# Binder mutations against a periplasmic heavy metal sensor

Target, the periplasmic heavy metal sensor from a Verrucomicrobiota bacterium: MGSAKDEMRRNRDPRRFFSNTPDRWQSEMKLTPDQAQKIRPILQQIDDELTNLRALDLRETEGILSRGEDRINAILTPEQRPRLHQTFEQRRQRVRDWLGVNDQEKQP

Starting binder: GLIRFKDVRTVEDIIRFAEERYPRGAEALRRLLRRSPKGRELIEELIDYYNRAAEENPGMSEREVFQQLMATLRVYVFFNDDYYPEPAQ

A model of the two together, with the target as the first chain:
């Protein structure tokens, strides 16, 4: 169990997001193959920036995600953009739920 | 005493490591395990990875190693439905 599987785990660097990109996310966006190809490096950049952020700073995290969302929007049609926003917001809320953080951004 | 990160091997070990030091982190790990069928395997893969990273970077504190592990989990939770699926309701 140890050596061959450990080498496979080591070779699949956990910061290599693309091997784990959810098919459902891309299907829900109805991306063309050309759009998916152009978006893939943007997702890798988001992954790299989040992974290199040493602290779980919520403000810095959401800044990285907002800038990534803007870059993806530049590739999408106006009709696709609301769905990107919806899925990014759902995923932000999923992270907050996982961490047990209330939605502090709604405070007056 | 307290368990050291170099001795963490399993999800149970990392939760014991985190319970008194990082109680919110320990709770997040428990939530992942309850919600995610793949959570144990992911956490244990990250334990192996970050123990090697700590050995290769002796200037990293146990706090930094744990925080990086949690930061990487954040990326998986954000991008991959398999690692924090919506609860069945």
């Amino acid at each position: 169990m140890g050596s061959a599987k450990d080498e496979m785990r080591r070779n699949r660097d956990p910061r290599r997001f693309f091997s784990n990109t959810p098919d459902r996310w891309q299907s829900e966006m109805k991306l063309t193959p050309d759009q998916a190809q152009k978006i893939r490096p943007i997702l890798q950049q988001i992954d790299d920036e989040l992974t290199n952020l040493r602290a779980l700073d919520l403000r810095e995290t959401e800044g990285i995600l907002s800038r990534g969302e803007d870059r993806i929007n530049a590739i999408l049609t106006p009709e696709q953009r609301p769905r990107l926003h919806q899925t990014f917001e759902q995923r932000r809320q999923r992270v907050r739920d996982w961490l047990g953080v209330n939605d502090q951004e709604k405070q007056p | 005493g307290l368990i050291r990160f170099k001795d963490v091997r399993t999800v149970e070990d990392i939760i014991r490591f985190a319970e008194e030091r990082y109680p919110r982190g320990a709770e997040a790990l428990r939530r992942l395990l309850r919600r995610s069928p793949k959570g144990r395997e992911l956490i244990e893969e990250l334990i192996d990875y970050y123990n090697r990273a700590a050995e290769e970077n002796p200037g990293m504190s146990e706090r930094e190693v744990f925080q990086q592990l949690m930061a990487t989990l954040r990326v998986y939770v954000f991008f991959n439905d398999d690692y924090y699926p919506e609860p069945a309701q």

All structures and binding effects here are computed predictions, not experimental measurements.

## 1. R35K/V75K

Q: How does R35K/V75K affect the starting binder, the first incumbent?

A: Predicted affinity falls. Binder K35 keeps the salt bridge to target D97. K75 pairs with target D47 but gives up valine's contact with target L50, and the binder shifts. A long, charged side chain may fit poorly here.

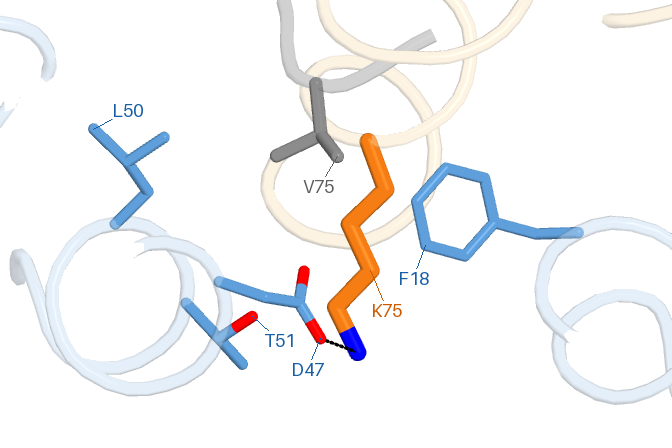
V75K beside target F18, D47, L50 and T51, with the old side chain gray, the new orange and the target blue. Dashes in these pictures mark polar contacts in a single prediction; the text follows the consensus of the predictions, so the two can differ.

## 2. R74G/D81K

Q: What does R74G/D81K do?

A: It is predicted to impair binding severely, leaving no reliable complex. Glycine cannot replace arginine's hydrogen bonds to target L50 and T61, and lysine probably repels target R24, R91 and R94, the aspartate's partners.

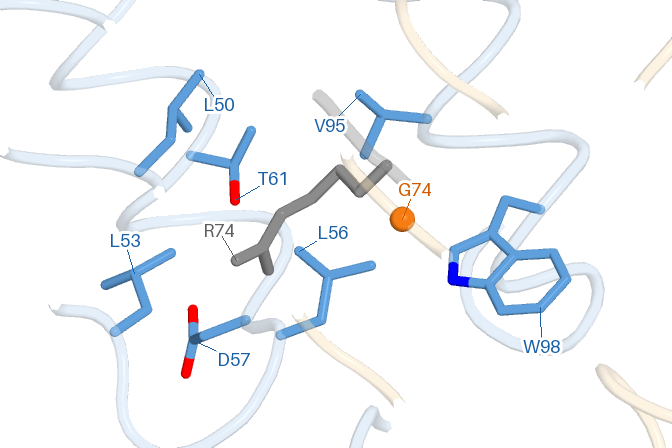
R74G near target L50, T61 and W98.

## 3. A71I/N80S

Q: How does A71I/N80S fare?

A: Predicted affinity is about unchanged, so the incumbent stays. Both original residues only graze the target. Binder I71 now meets target T51, R54, A55 and L56, and S80 meets target F17, without evident benefit.

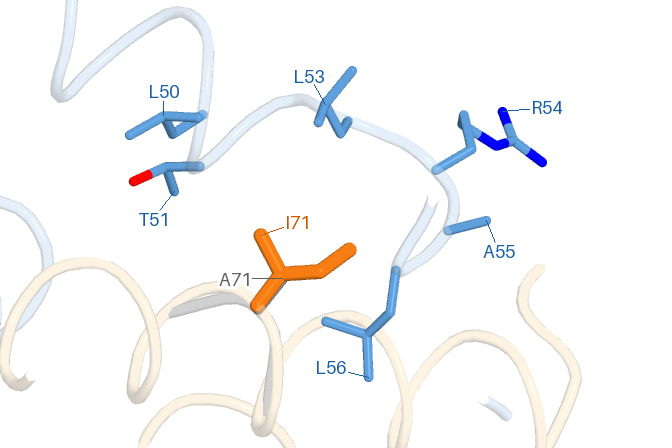
A71I near target T51, R54, A55 and L56.

## 4. R74L/Y84F

Q: What follows from R74L/Y84F?

A: Predicted affinity rises, and this mutant becomes the incumbent. In binder helix 4, L74 exchanges arginine's hydrogen bonds for packing against target L50, L56, T61 and V95, retaining W98. This largely nonpolar patch plausibly suits leucine. Binder F84 loses a hydrogen bond to target D97 but still touches it; either mutation could supply the gain.

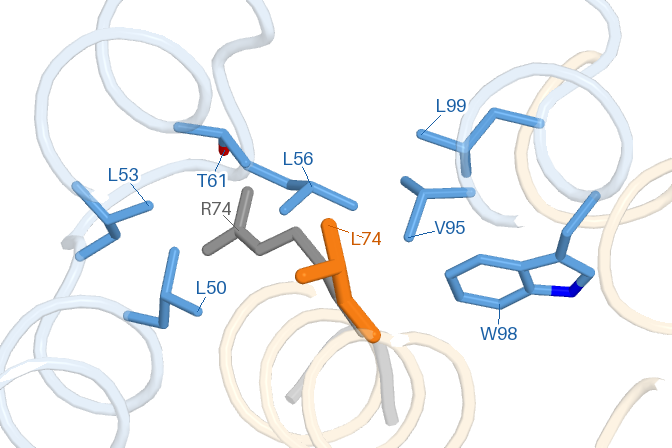
R74L among target L50, L56, T61, V95 and W98.

## 5. M70H/F79L

Q: What happens with M70H/F79L?

A: Predicted affinity decreases sharply, and the binder cannot be placed confidently. Leucine may underfill phenylalanine's site among target F18, L43 and I46, while histidine brings polarity where methionine touched target W98.

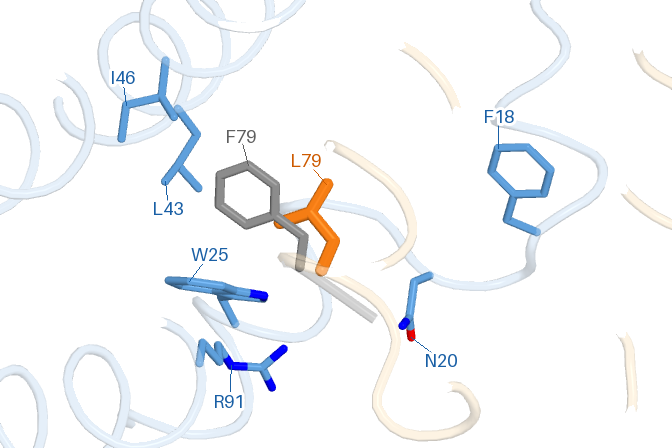
F79L near target F18, L43 and I46.

## 6. Y76N/F78S

Q: How does Y76N/F78S compare?

A: It is computed to be highly unfavorable. Binder N76 preserves the hydrogen bond to the target P14 backbone, but S78 loses the ring's packing against target L65, F88, R91, R92 and V95. The binder moves, probably because that pocket is vacated.

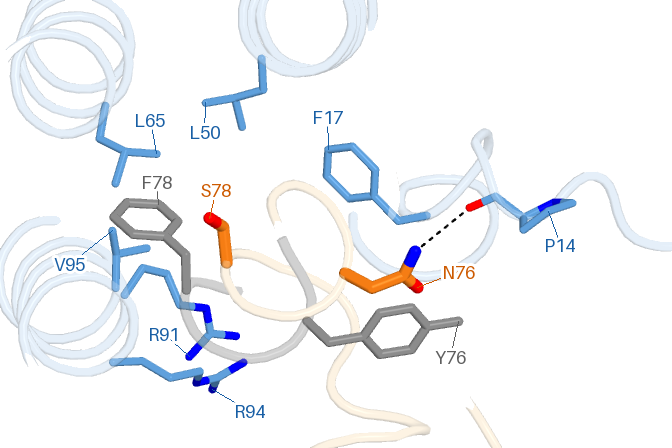
Y76N/F78S with target P14, L65, R91 and V95.

## 7. Q68D/M70F

Q: What is the effect of Q68D/M70F?

A: This mutant is expected to be a weaker binder. Binder F70 extends from target W98 to L56 and L99, while D68 remains peripheral. These contacts do not explain the decline.

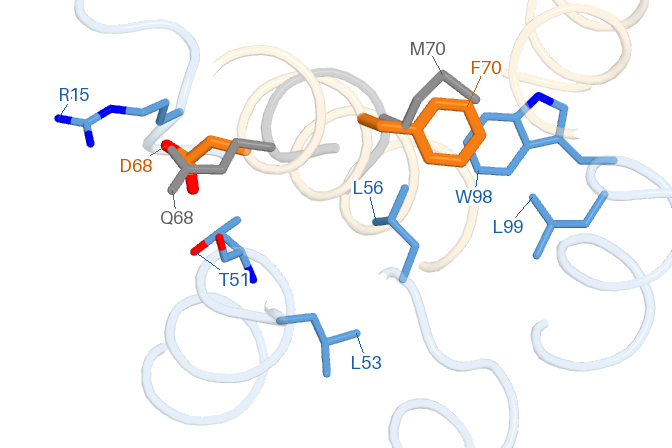
Q68D/M70F with target T51, L56, W98 and L99.

## 8. E45K/D82E

Q: Where does E45K/D82E leave the design?

A: Predicted affinity holds roughly steady, and the incumbent remains. Binder position 45 leaves target F17, and position 82 loses its salt bridge to target R24, suggesting neither contact is essential.

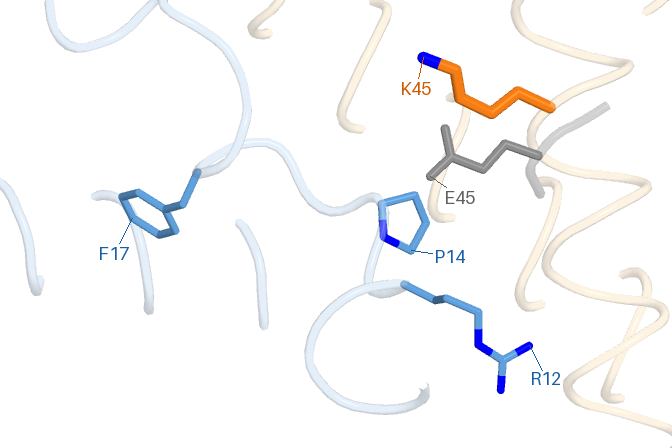
E45K near target R12, P14 and F17.

## 9. L29V/L32K

Q: What does L29V/L32K do in binder helix 2?

A: Predicted affinity falls steeply, with no dependable bound arrangement. The incumbent's L32 rests against target W98, which its L29 only brushes. Adding charge and trimming a side chain may disturb this contact or the binder's own core.

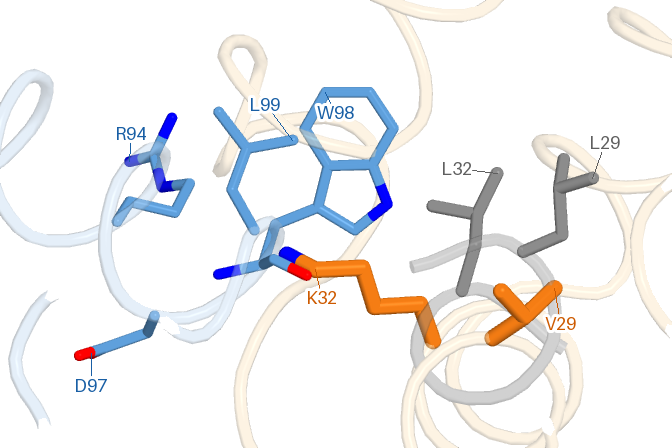
L29V/L32K overlaid on the incumbent's pose near target W98.

## 10. Q67E/F78Y

Q: How does Q67E/F78Y fare?

A: It is predicted to impair binding greatly. Binder E67 loses a hydrogen bond to the target L56 backbone. Y78 stays in the pocket but loses target F88 and its backbone hydrogen bonds to target R91 and R94. Burying a hydroxyl may be costly.

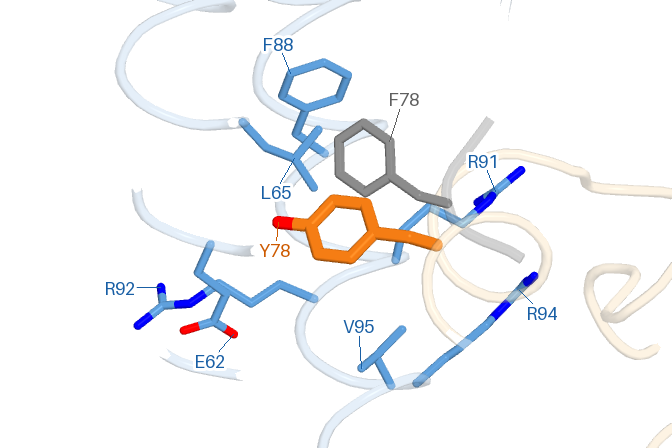
F78Y among target L65, F88, R91 and V95.

## 11. V77Y/D82Y

Q: What comes of V77Y/D82Y?

A: A far weaker binder is expected, and no convincing complex emerges. Tyrosine may be too bulky for valine's place against target R94, V95 and W98. D82Y also removes the charge that paired with target R24.

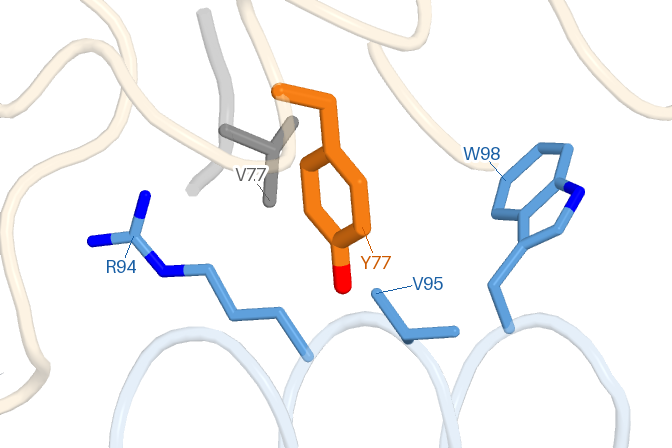
V77Y beside target R94, V95 and W98.

## 12. A28R/Q68K

Q: What happens with A28R/Q68K?

A: Predicted affinity increases, making this mutant the incumbent. Binder R28 keeps alanine's contacts and adds a hydrogen bond to the target L99 backbone. Where glutamine scarcely reached, K68 hydrogen-bonds to target N52 and the T51 backbone. Binder R24 also gains a salt bridge to target D103. These polar links may all contribute.

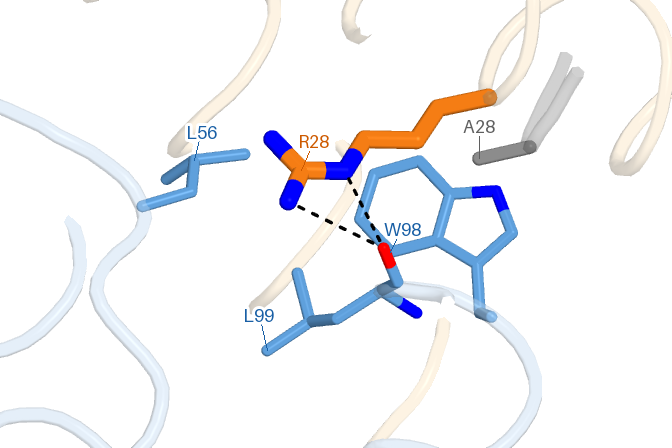
A28R near target L56, W98 and L99.

## 13. E56R/F79E

Q: How does E56R/F79E compare?

A: The pair is computed to be very unfavorable, and its placement is uncertain. Binder E56 had no lasting target contact, so the likelier cause is F79E, which brings charge toward nonpolar target F18, W25, L43 and I46.

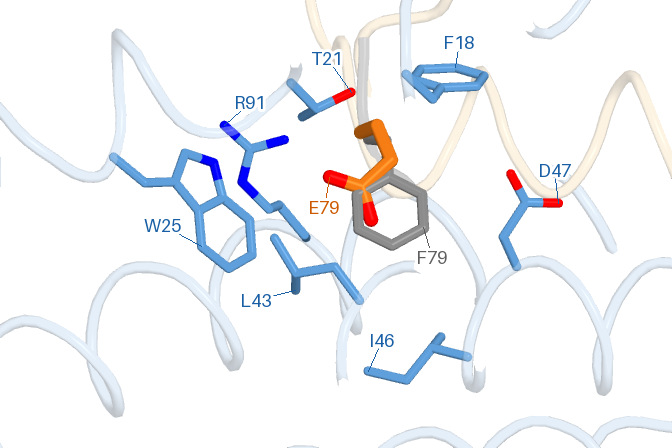
F79E overlaid on the incumbent's pose among target F18, W25, L43 and I46.

## 14. K68Y/D81E

Q: What follows from K68Y/D81E?

A: Predicted affinity decreases greatly. Binder Y68 touches target L56 instead of hydrogen-bonding to T51 and N52. E81 bridges target R24 and R91 rather than R91 and R94. The binder shifts, and either mutation could be responsible.

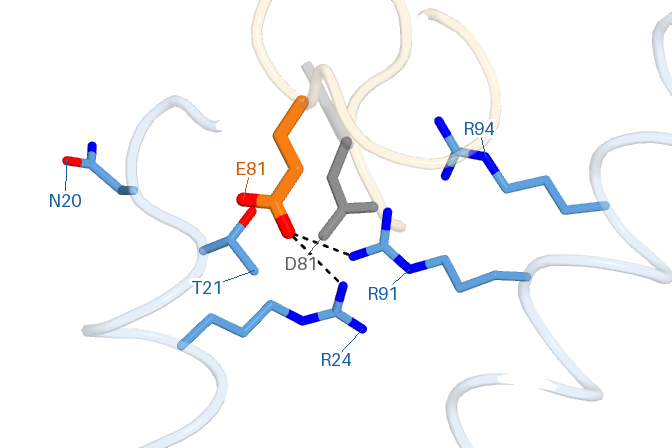
D81E near target R24, R91 and R94.

## 15. Y76L/V77A

Q: What does Y76L/V77A do?

A: It is predicted to impair binding. Binder L76 trades a hydrogen bond to the target P14 backbone for contact with target F18. A77 retains its backbone hydrogen bond but seems too small to pack against target R94, V95 and W98.

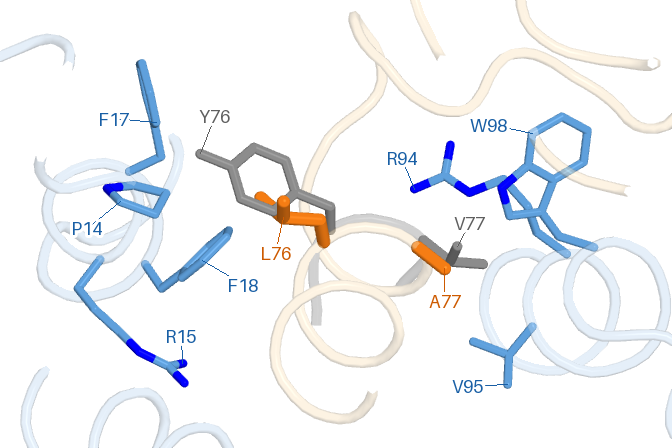
Y76L/V77A with target P14, F18, R94, V95 and W98.

## 16. K68L/F78D

Q: What is the effect of K68L/F78D?

A: Predicted affinity falls drastically, without a trustworthy bound model. Leucine cannot make lysine's hydrogen bonds, and aspartate would put charge against target L65, F88 and V95, probably at a heavy desolvation cost.

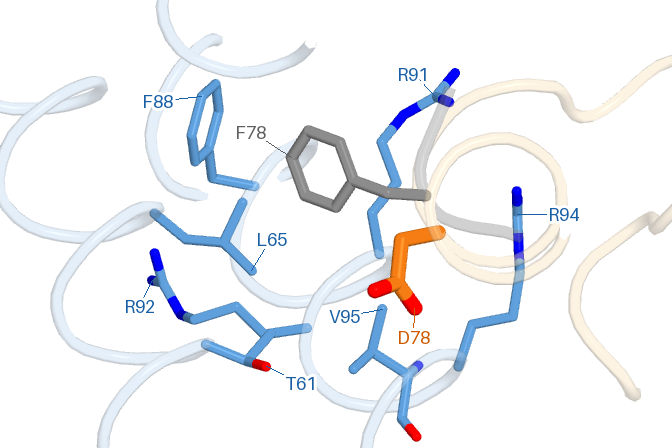
F78D overlaid on the incumbent's pose among target L65, F88 and V95.

## 17. R28I/R35D

Q: How does R28I/R35D fare?

A: It is expected to be a much weaker binder. Binder I28 keeps its packing but loses the hydrogen bond to the target L99 backbone. D35 loses contact with target D97, which may repel it.

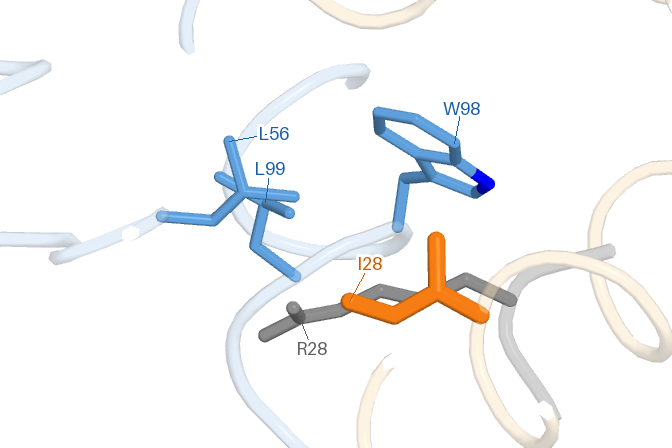
R28I near target L56, W98 and L99.

## 18. R35N/Y49F

Q: What comes of R35N/Y49F?

A: Predicted affinity scarcely changes, and the incumbent stays. The binder's ring at 49 moves from target D13 and P14 to R12 and D13. Binder N35 no longer reaches target D97, so losing that contact alone seems unlikely to explain the previous mutant.

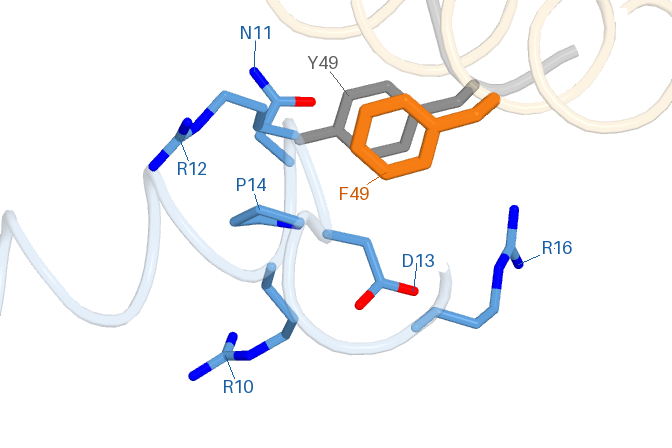
Y49F near target R12, D13 and P14.

## 19. R35D/L74R

Q: What happens with R35D/L74R?

A: It is computed to be strongly unfavorable, with no well-defined complex. Arginine replaces leucine against target L50, T61, V95 and W98. The starting binder accommodates that arginine, so repulsion between binder D35 and target D97 may add to the loss.

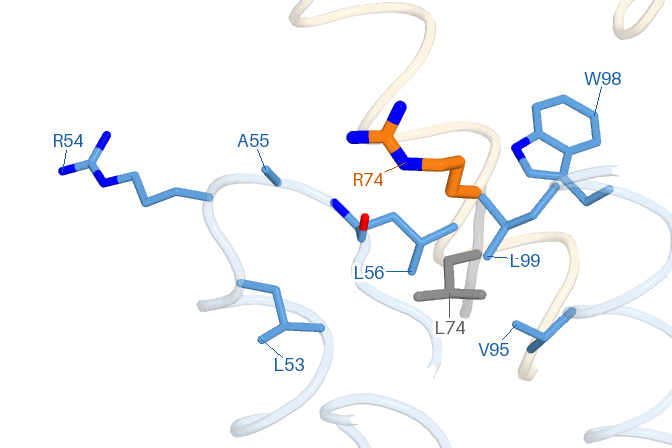
L74R near target L56, V95 and W98.

## What the target wants

The best design carries A28R/Q68K/R74L/Y84F, and its predicted affinity is far above that of the starting binder.

Final binder: GLIRFKDVRTVEDIIRFAEERYPRGAERLRRLLRRSPKGRELIEELIDYYNRAAEENPGMSEREVFQKLMATLLVYVFFNDDYFPEPAQ

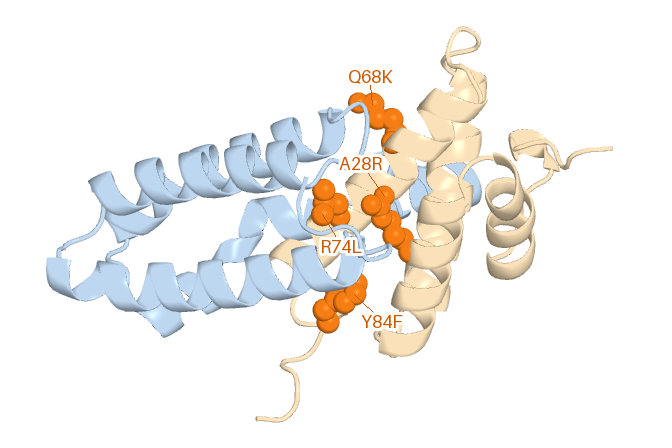
The final complex, with the target pale blue, the binder pale orange and side chains that differ from the start as orange spheres.

The predictions favor a nonpolar center on binder helix 4: leucine at 74 and valine at 77 against target V95 and W98, phenylalanine at 78 against target L65 and F88, and phenylalanine at 79 against target F18, W25, L43 and I46. Binder L32 and M70 appear best kept beside target W98.

Around this center, they favor long hydrogen-bond donors at binder positions 28 and 68, and aspartate at 81 facing target R91 and R94. Binder positions 45, 49, 71 and 80 tolerate the mutations tried.

They disfavor charged or smaller replacements in the center, tyrosine at binder 77 or 78, and aspartate at binder 35 near target D97. Because the mutations come in pairs, each single-position preference remains an inference.